Q: A phenylalanine sits on a strand of this target, near a helix bearing both hydrophobic and acidic side chains. The protein is the HicB-like antitoxin of toxin-antitoxin system domain-containing protein from the Microgenomates group.

Its sequence is: MYFLITFNFAPTKLYLAILWYNLFMRKNLKIMEYNAVFTSEDGGGFSVSVPELSGCFSQGDTFEEAQKNIKEAIELYLEPEFNKAPVYSVDPRNQFMAPIKVTFAI

The starting design, a helical minibinder of 78 residues, is: SDRDELRREIRELAEEASRLMRNPGARRAGGKIQLRALRLLRRLIRSGDDDDDDDDLRRLAREATREAEEAREAASNA

Here is the predicted structure of the unmutated complex.
């Protein structure tokens, strides 16, 4: 008579697998930031574009919808199978927009 | 089938993008087409088939994204 003692499903093994998964996923996640430019349209709603990503744009009936839509567009734009890349590379936190007034003779 | 529906959606989207390109009006119309085109292209790629029909459909979906972008730019400059 023999005893086969197995700990193949012990809580310790499951804990280690969960811990490894969490540590692995944290190391393999990359947070990217892009500036999006929103325009309130005269007929209502919003249009939105991402200057760093050529041809990446969307719209929505509300600001929140436009935010959701442009986020999805960015994620799709950057999928490897689409073979697209940013037209320039700067940290978006180092960019800002400001209105500049100019005067013309009419 | 899902694939027949996908083909139909892509052809319809390509037609809509062509119409918008010929008559670019509201700035938001291009954005609607763009997102739908990207979603459809992702579904094509995830289907995993690599036959000639899928290549033509991928081309149509990419053309729709370009036409939507050009129509949006034209509407912005109007």

How do they meet?

A: Mainly through the binder's second helix, which lies against target Phe57 and Gln59 and the target helix carrying Leu76. Every structure and outcome here comes from computation, with nothing measured in an experiment.

Q: The first candidate changes binder Leu38 to Pro and Leu41 to Val. What happens?

A: The pair is predicted to be severely damaging. Leu38 rests against target Leu76 and Phe82, and Leu41 against Phe82, whereas the candidate has no reliable placement. Proline probably disrupts the helix, though its effect cannot be separated from valine's.

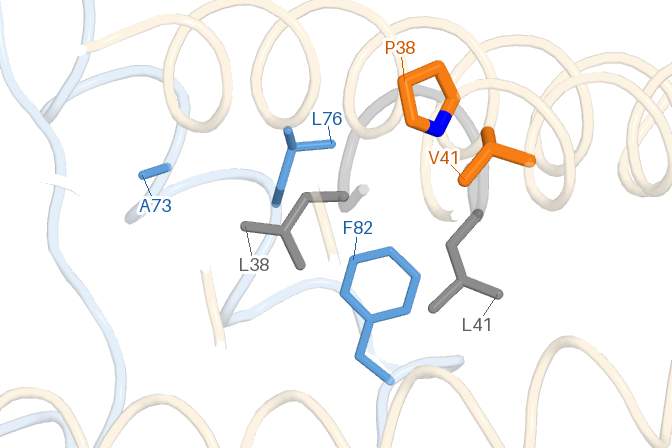
Leu38 to Pro and Leu41 to Val overlaid on the earlier pose, with old side chains gray, new ones orange, and target Ala73, Leu76 and Phe82 blue. Each close-up shows one of several predicted models, with close polar atoms joined by dashes; the text counts only contacts that most of the models share.

Q: What about Arg28 to Lys with Glu69 to Met?

A: These edits are predicted to be very damaging. Binder Arg28 forms a salt bridge with target Asp61 and hydrogen bonds to Gln59 and the backbones of Gly44 and Gly60. Binder Glu69 touches target Gly55 and Phe57. No convincing complex emerges afterward. Lysine may be unable to reproduce arginine's network despite keeping its charge, but methionine could contribute too.

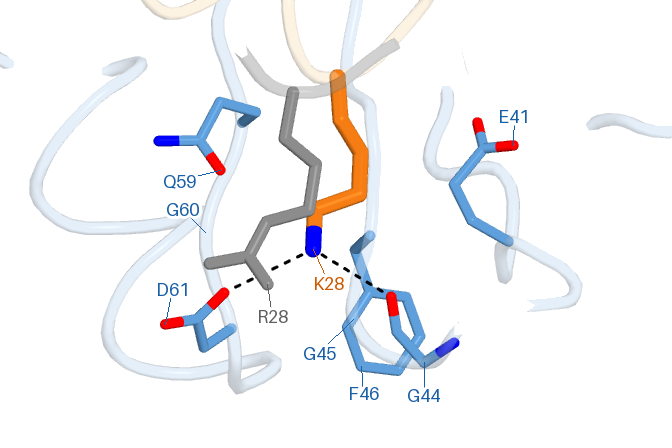
Arg28 to Lys beside target Gly44, Gln59, Gly60 and Asp61.

Q: And Lys32 to Leu with Glu69 to Val?

A: A strongly damaging effect is predicted. Binder Lys32 lies along target Gln59, and Glu69 against target Gly55 and Phe57. The new contacts are uncertain, but branched hydrocarbons may fit these partly polar surroundings less well than flexible, charged side chains.

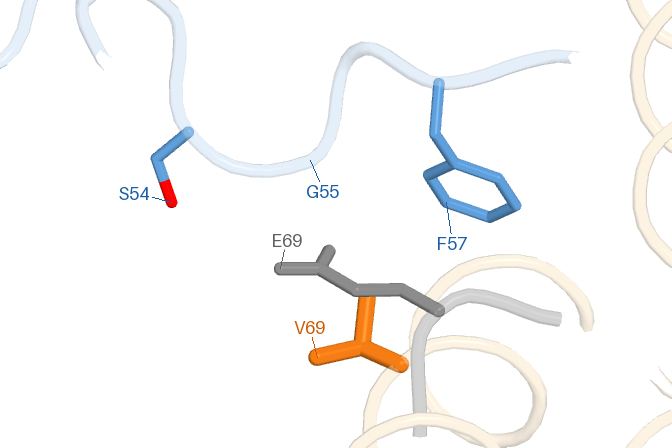
Glu69 to Val overlaid on the earlier pose, near target Ser54, Gly55 and Phe57.

Q: How does Leu41 to Arg with Glu63 to Gln fare?

A: It is predicted to be advantageous, and becomes the current lead. Binder position 41 trades packing against target Phe82 for a hydrogen bond to the Leu76 backbone, while position 63 has no lasting target contact either way. Binder Ala17, Ser18 and Met21, on the first helix, now meet target Phe57. Meanwhile, binder Glu69 leaves Gly55 and Phe57, and Leu38 leaves Phe82. Arginine's reach to a backbone oxygen is a plausible cause, but neither edit appears alone.

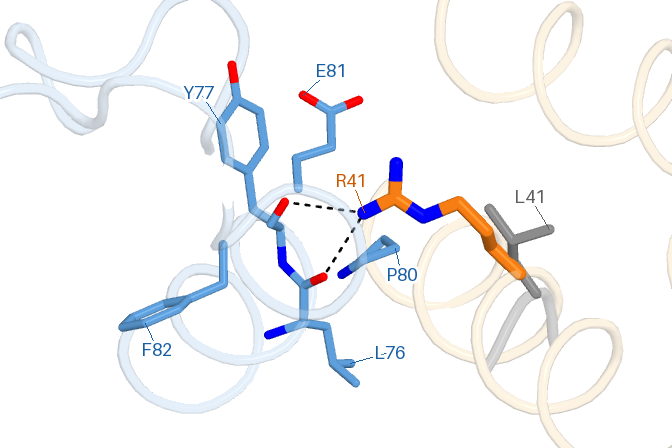
Leu41 to Arg near target Leu76, Tyr77 and Phe82.

Q: Starting from that lead, what do Lys32 to Val and Leu35 to Ala do?

A: They are predicted to be highly damaging. Binder Leu35 nestles against target Asn69, Glu72 and Ala73, while Lys32 covers target Gln59. Shortening both probably removes too much contact surface, although the candidate's position is too uncertain to show this.

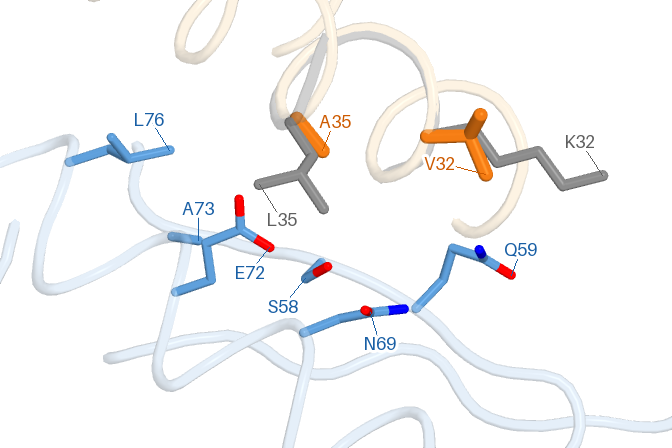
Leu35 to Ala and Lys32 to Val overlaid on the earlier pose, near target Gln59, Asn69, Glu72 and Ala73.

Q: What if Gly31 goes to Val and Leu35 to Tyr?

A: That is also predicted to be highly damaging. Binder Gly31 only grazes target Phe57, Ser58 and Gln59, and Leu35 already fits against the target helix. No dependable arrangement emerges with the larger residues, so crowding at either position is only an inference.

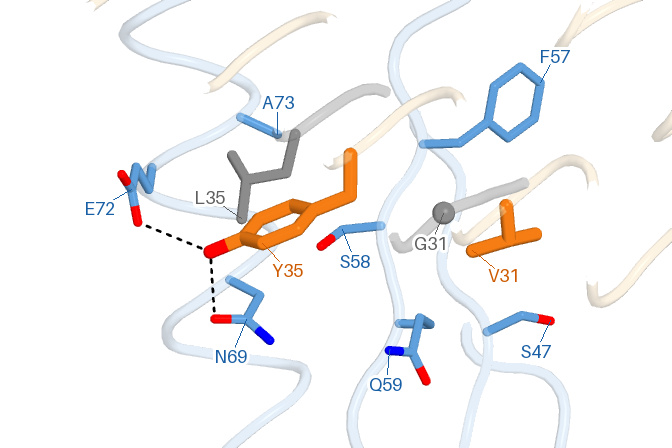
Leu35 to Tyr and Gly31 to Val near target Phe57, Ser58, Gln59, Asn69 and Ala73.

Q: What about Ile45 to Val alone?

A: The edit is predicted to be damaging. In the current lead, binder Ile45 has no persistent target contact, whereas valine touches target Glu81. The contacts do not explain the decline.

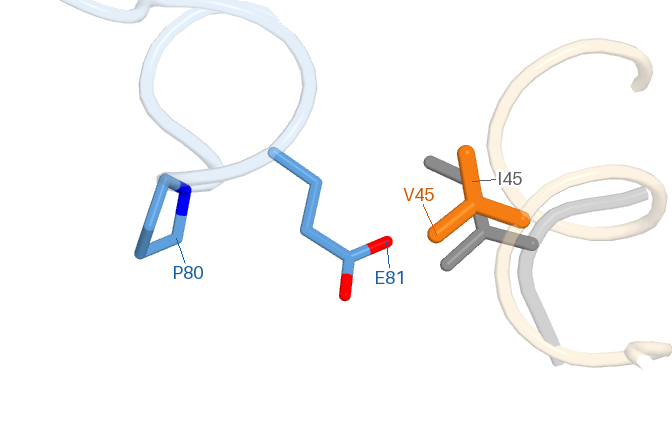
Ile45 to Val beside target Pro80 and Glu81.

Q: And Arg28 to His?

A: Histidine is predicted to be severely damaging. It keeps the hydrogen bond to target Gln59 but loses the Asp61 salt bridge, the bonds to the Gly44 and Gly60 backbones, and the packing against Glu41, Gly45 and Gln59. Shorter and usually neutral, it appears unable to span this site.

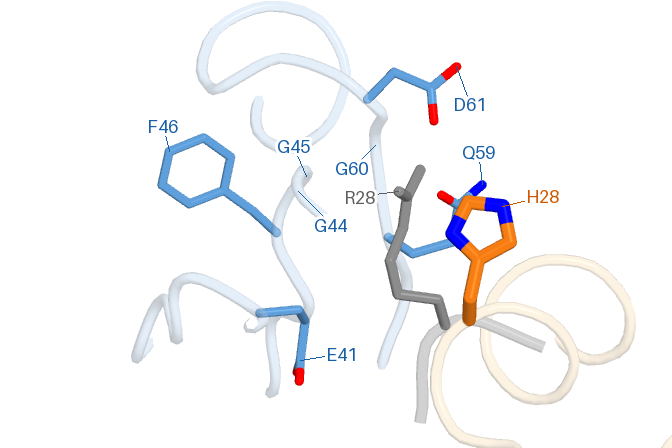
Arg28 to His among target Glu41, Gly44, Gln59, Gly60 and Asp61.

Q: What comes of Gln34 to Trp with Arg41 to Glu?

A: Together they are predicted to be very damaging. Binder Gln34 hydrogen bonds to the target Gly55 backbone and touches Phe57. Tryptophan spreads across Gly55, Cys56, Phe57 and Tyr77 but lacks that bond. Likewise, the new glutamate touches target Phe82 without bonding to Leu76. Binder Ala17 and Ser18 leave Phe57, and gains elsewhere, including a bond from binder Arg27 to target Ser47, do not compensate. Lost backbone bonds or added negative charge near an acidic surface could be responsible.

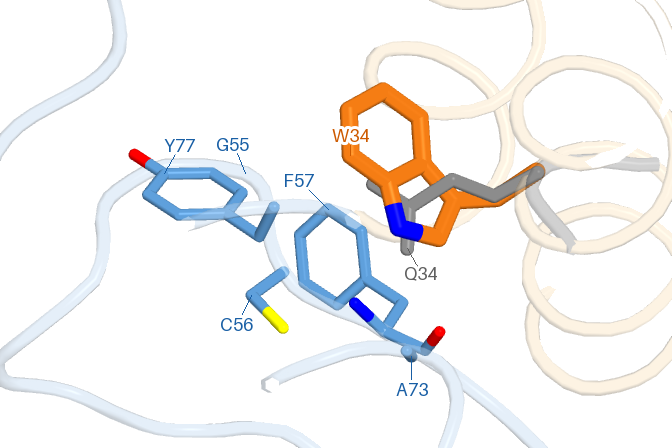
Gln34 to Trp near target Gly55, Cys56, Phe57 and Tyr77.

Q: How about Arg46 to Asn?

A: It is predicted to be tolerated, with essentially no change, and is not carried forward. Binder Arg46 forms a salt bridge with target Glu79, while asparagine has no stable partner. That bridge seems to add little, as is common for solvent-exposed charge pairs.

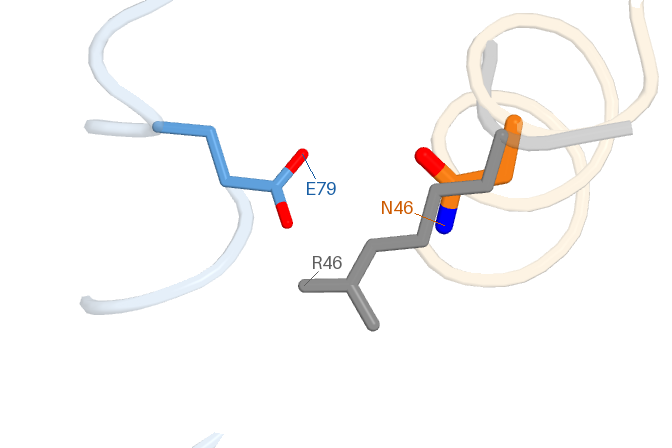
Arg46 to Asn beside target Glu79.

Q: What do Pro24 to Ser and Gln34 to Arg give?

A: The prediction is a strongly damaging effect. Binder Pro24, in a loop, brushes target Glu41, and Gln34 bonds to the target Gly55 backbone. The candidate cannot be placed with confidence. A looser loop or an oversized residue at 34 might explain it.

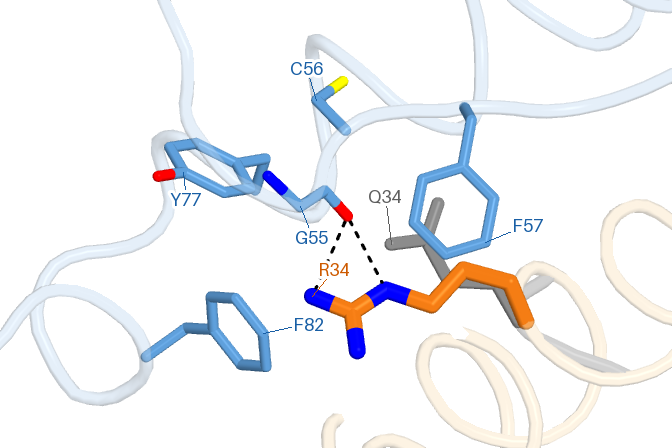
Gln34 to Arg near target Gly55, Phe57, Tyr77 and Phe82.

Q: And Ser18 to Pro with Leu38 to Ile?

A: This candidate is predicted to be severely damaging. Binder Ser18 touches target Phe57, and Leu38 sits against target Ala73 and Leu76, but no trustworthy complex remains after the edits. Proline may distort the first helix, and isoleucine's branch near the backbone may spoil the fit of the second.

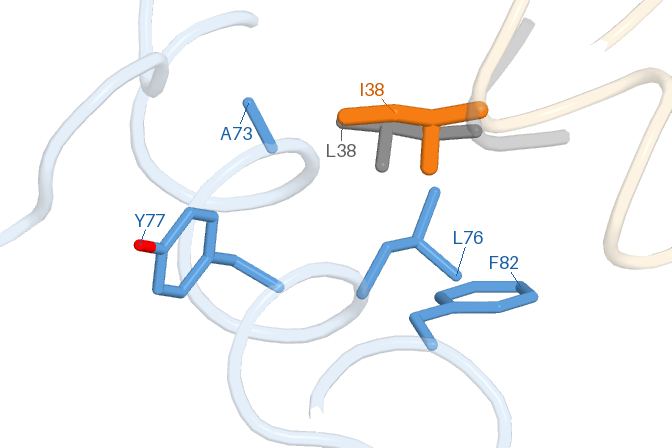
Leu38 to Ile near target Ala73, Leu76, Tyr77 and Phe82.

Q: What happens with Ala17 to Tyr?

A: Tyrosine is predicted to be very damaging. It retains alanine's contact with target Phe57 and adds packing and a backbone hydrogen bond at Gly55, while binder Ser18 loses Phe57. The contacts hardly explain so large a decline, though the bulky ring might displace the first helix.

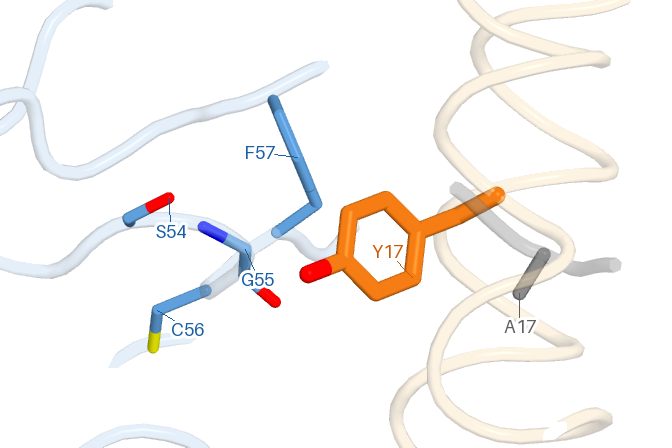
Ala17 to Tyr beside target Ser54, Gly55, Cys56 and Phe57.

Q: How does Arg28 to Tyr compare with the current lead?

A: It is predicted to be highly damaging. Tyrosine lies against target Glu41, Gln59 and Gly60 and hydrogen bonds to Gln59 and Asp61, while binder Arg27 gains a bond to target Ser47. Yet the salt bridge and the bonds to the glycine backbones disappear, as with histidine. The site seems to favor arginine's combination of charge, reach and hydrogen bond donors.

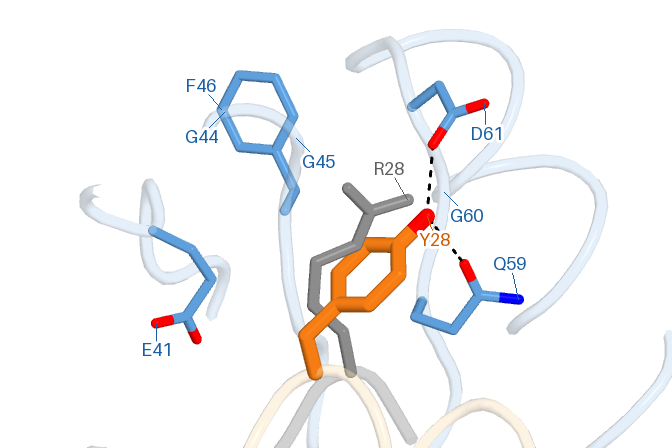
Arg28 to Tyr among target Glu41, Gly44, Gln59, Gly60 and Asp61.

Q: What about Met21 to Lys with Arg41 to Leu?

A: The combination is predicted to be damaging. Lysine gives up methionine's contact with target Phe57, and leucine exchanges the Leu76 backbone bond for packing against Phe82. Binder Ala17 and Ser18 also leave Phe57, while binder Glu69 returns to Gly55 and Phe57. This resembles the starting arrangement despite Gln63 remaining, and either edit could cause the shift.

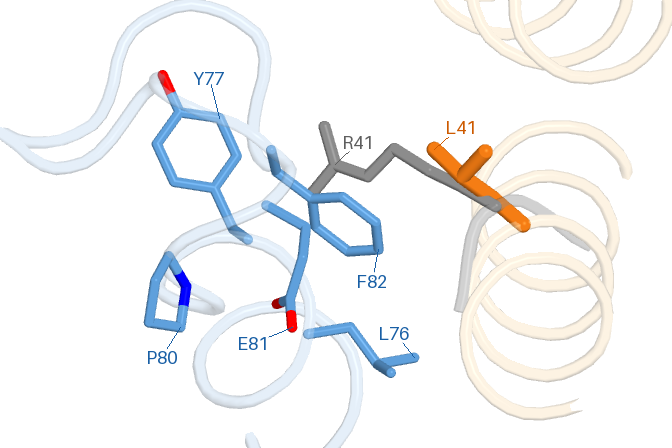
Arg41 to Leu near target Leu76, Tyr77 and Phe82.

Q: And Gln34 to Ser?

A: Serine is predicted to be advantageous, and this candidate becomes the current lead. It preserves the bond to the target Gly55 backbone and the packing against Phe57, and adds a hydrogen bond to the Phe57 backbone, although binder Ala17 loses its Phe57 contact. A short hydroxyl side chain plausibly fits close to the strand, consistent with the poor showing of the candidates carrying tryptophan or arginine here.

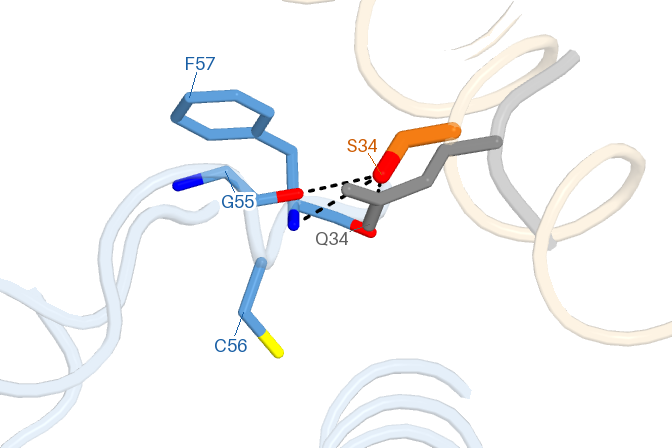
Gln34 to Ser beside target Gly55, Cys56 and Phe57.

Q: Which design is best overall?

A: The one carrying Gln34 to Ser, Leu41 to Arg and Glu63 to Gln. Together these are predicted to be strongly advantageous over the start, with a confidently modelled interface.

Its sequence is: SDRDELRREIRELAEEASRLMRNPGARRAGGKISLRALRLRRRLIRSGDDDDDDDDLRRLARQATREAEEAREAASNA

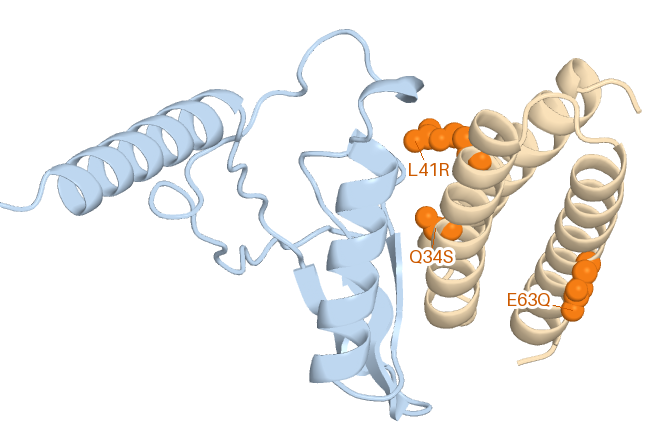
The whole final complex, with the target pale blue, the binder pale orange and side chains that differ from the start as orange spheres.

Q: So what does this target want from a binder?

A: The predictions favor a helix whose side chains hydrogen bond to the target's backbone. The clearest cases are binder Arg28, which reaches target Gly44 and Gly60 while pairing with Asp61, and binder Ser34, which meets target Gly55 and Phe57. Binder Arg41, bonding to target Leu76, fits the pattern, though its support comes from paired edits.

With that same caution, they favor binder leucines at 35 and 38 against the target helix around Ala73, glycine at 31, lysine at 32 along target Gln59, and methionine at 21 against target Phe57. Isoleucine is preferred to valine at binder position 45. Binder Arg27 and Arg39 pair with target Glu41 and Glu72, but no edit tests them.

The predictions argue against replacing Arg28, putting proline within the helices, or adding bulk at binder positions 17, 31, 34 and 35. They favor close fit and well-placed hydrogen bonds over larger side chains that merely touch more of the target.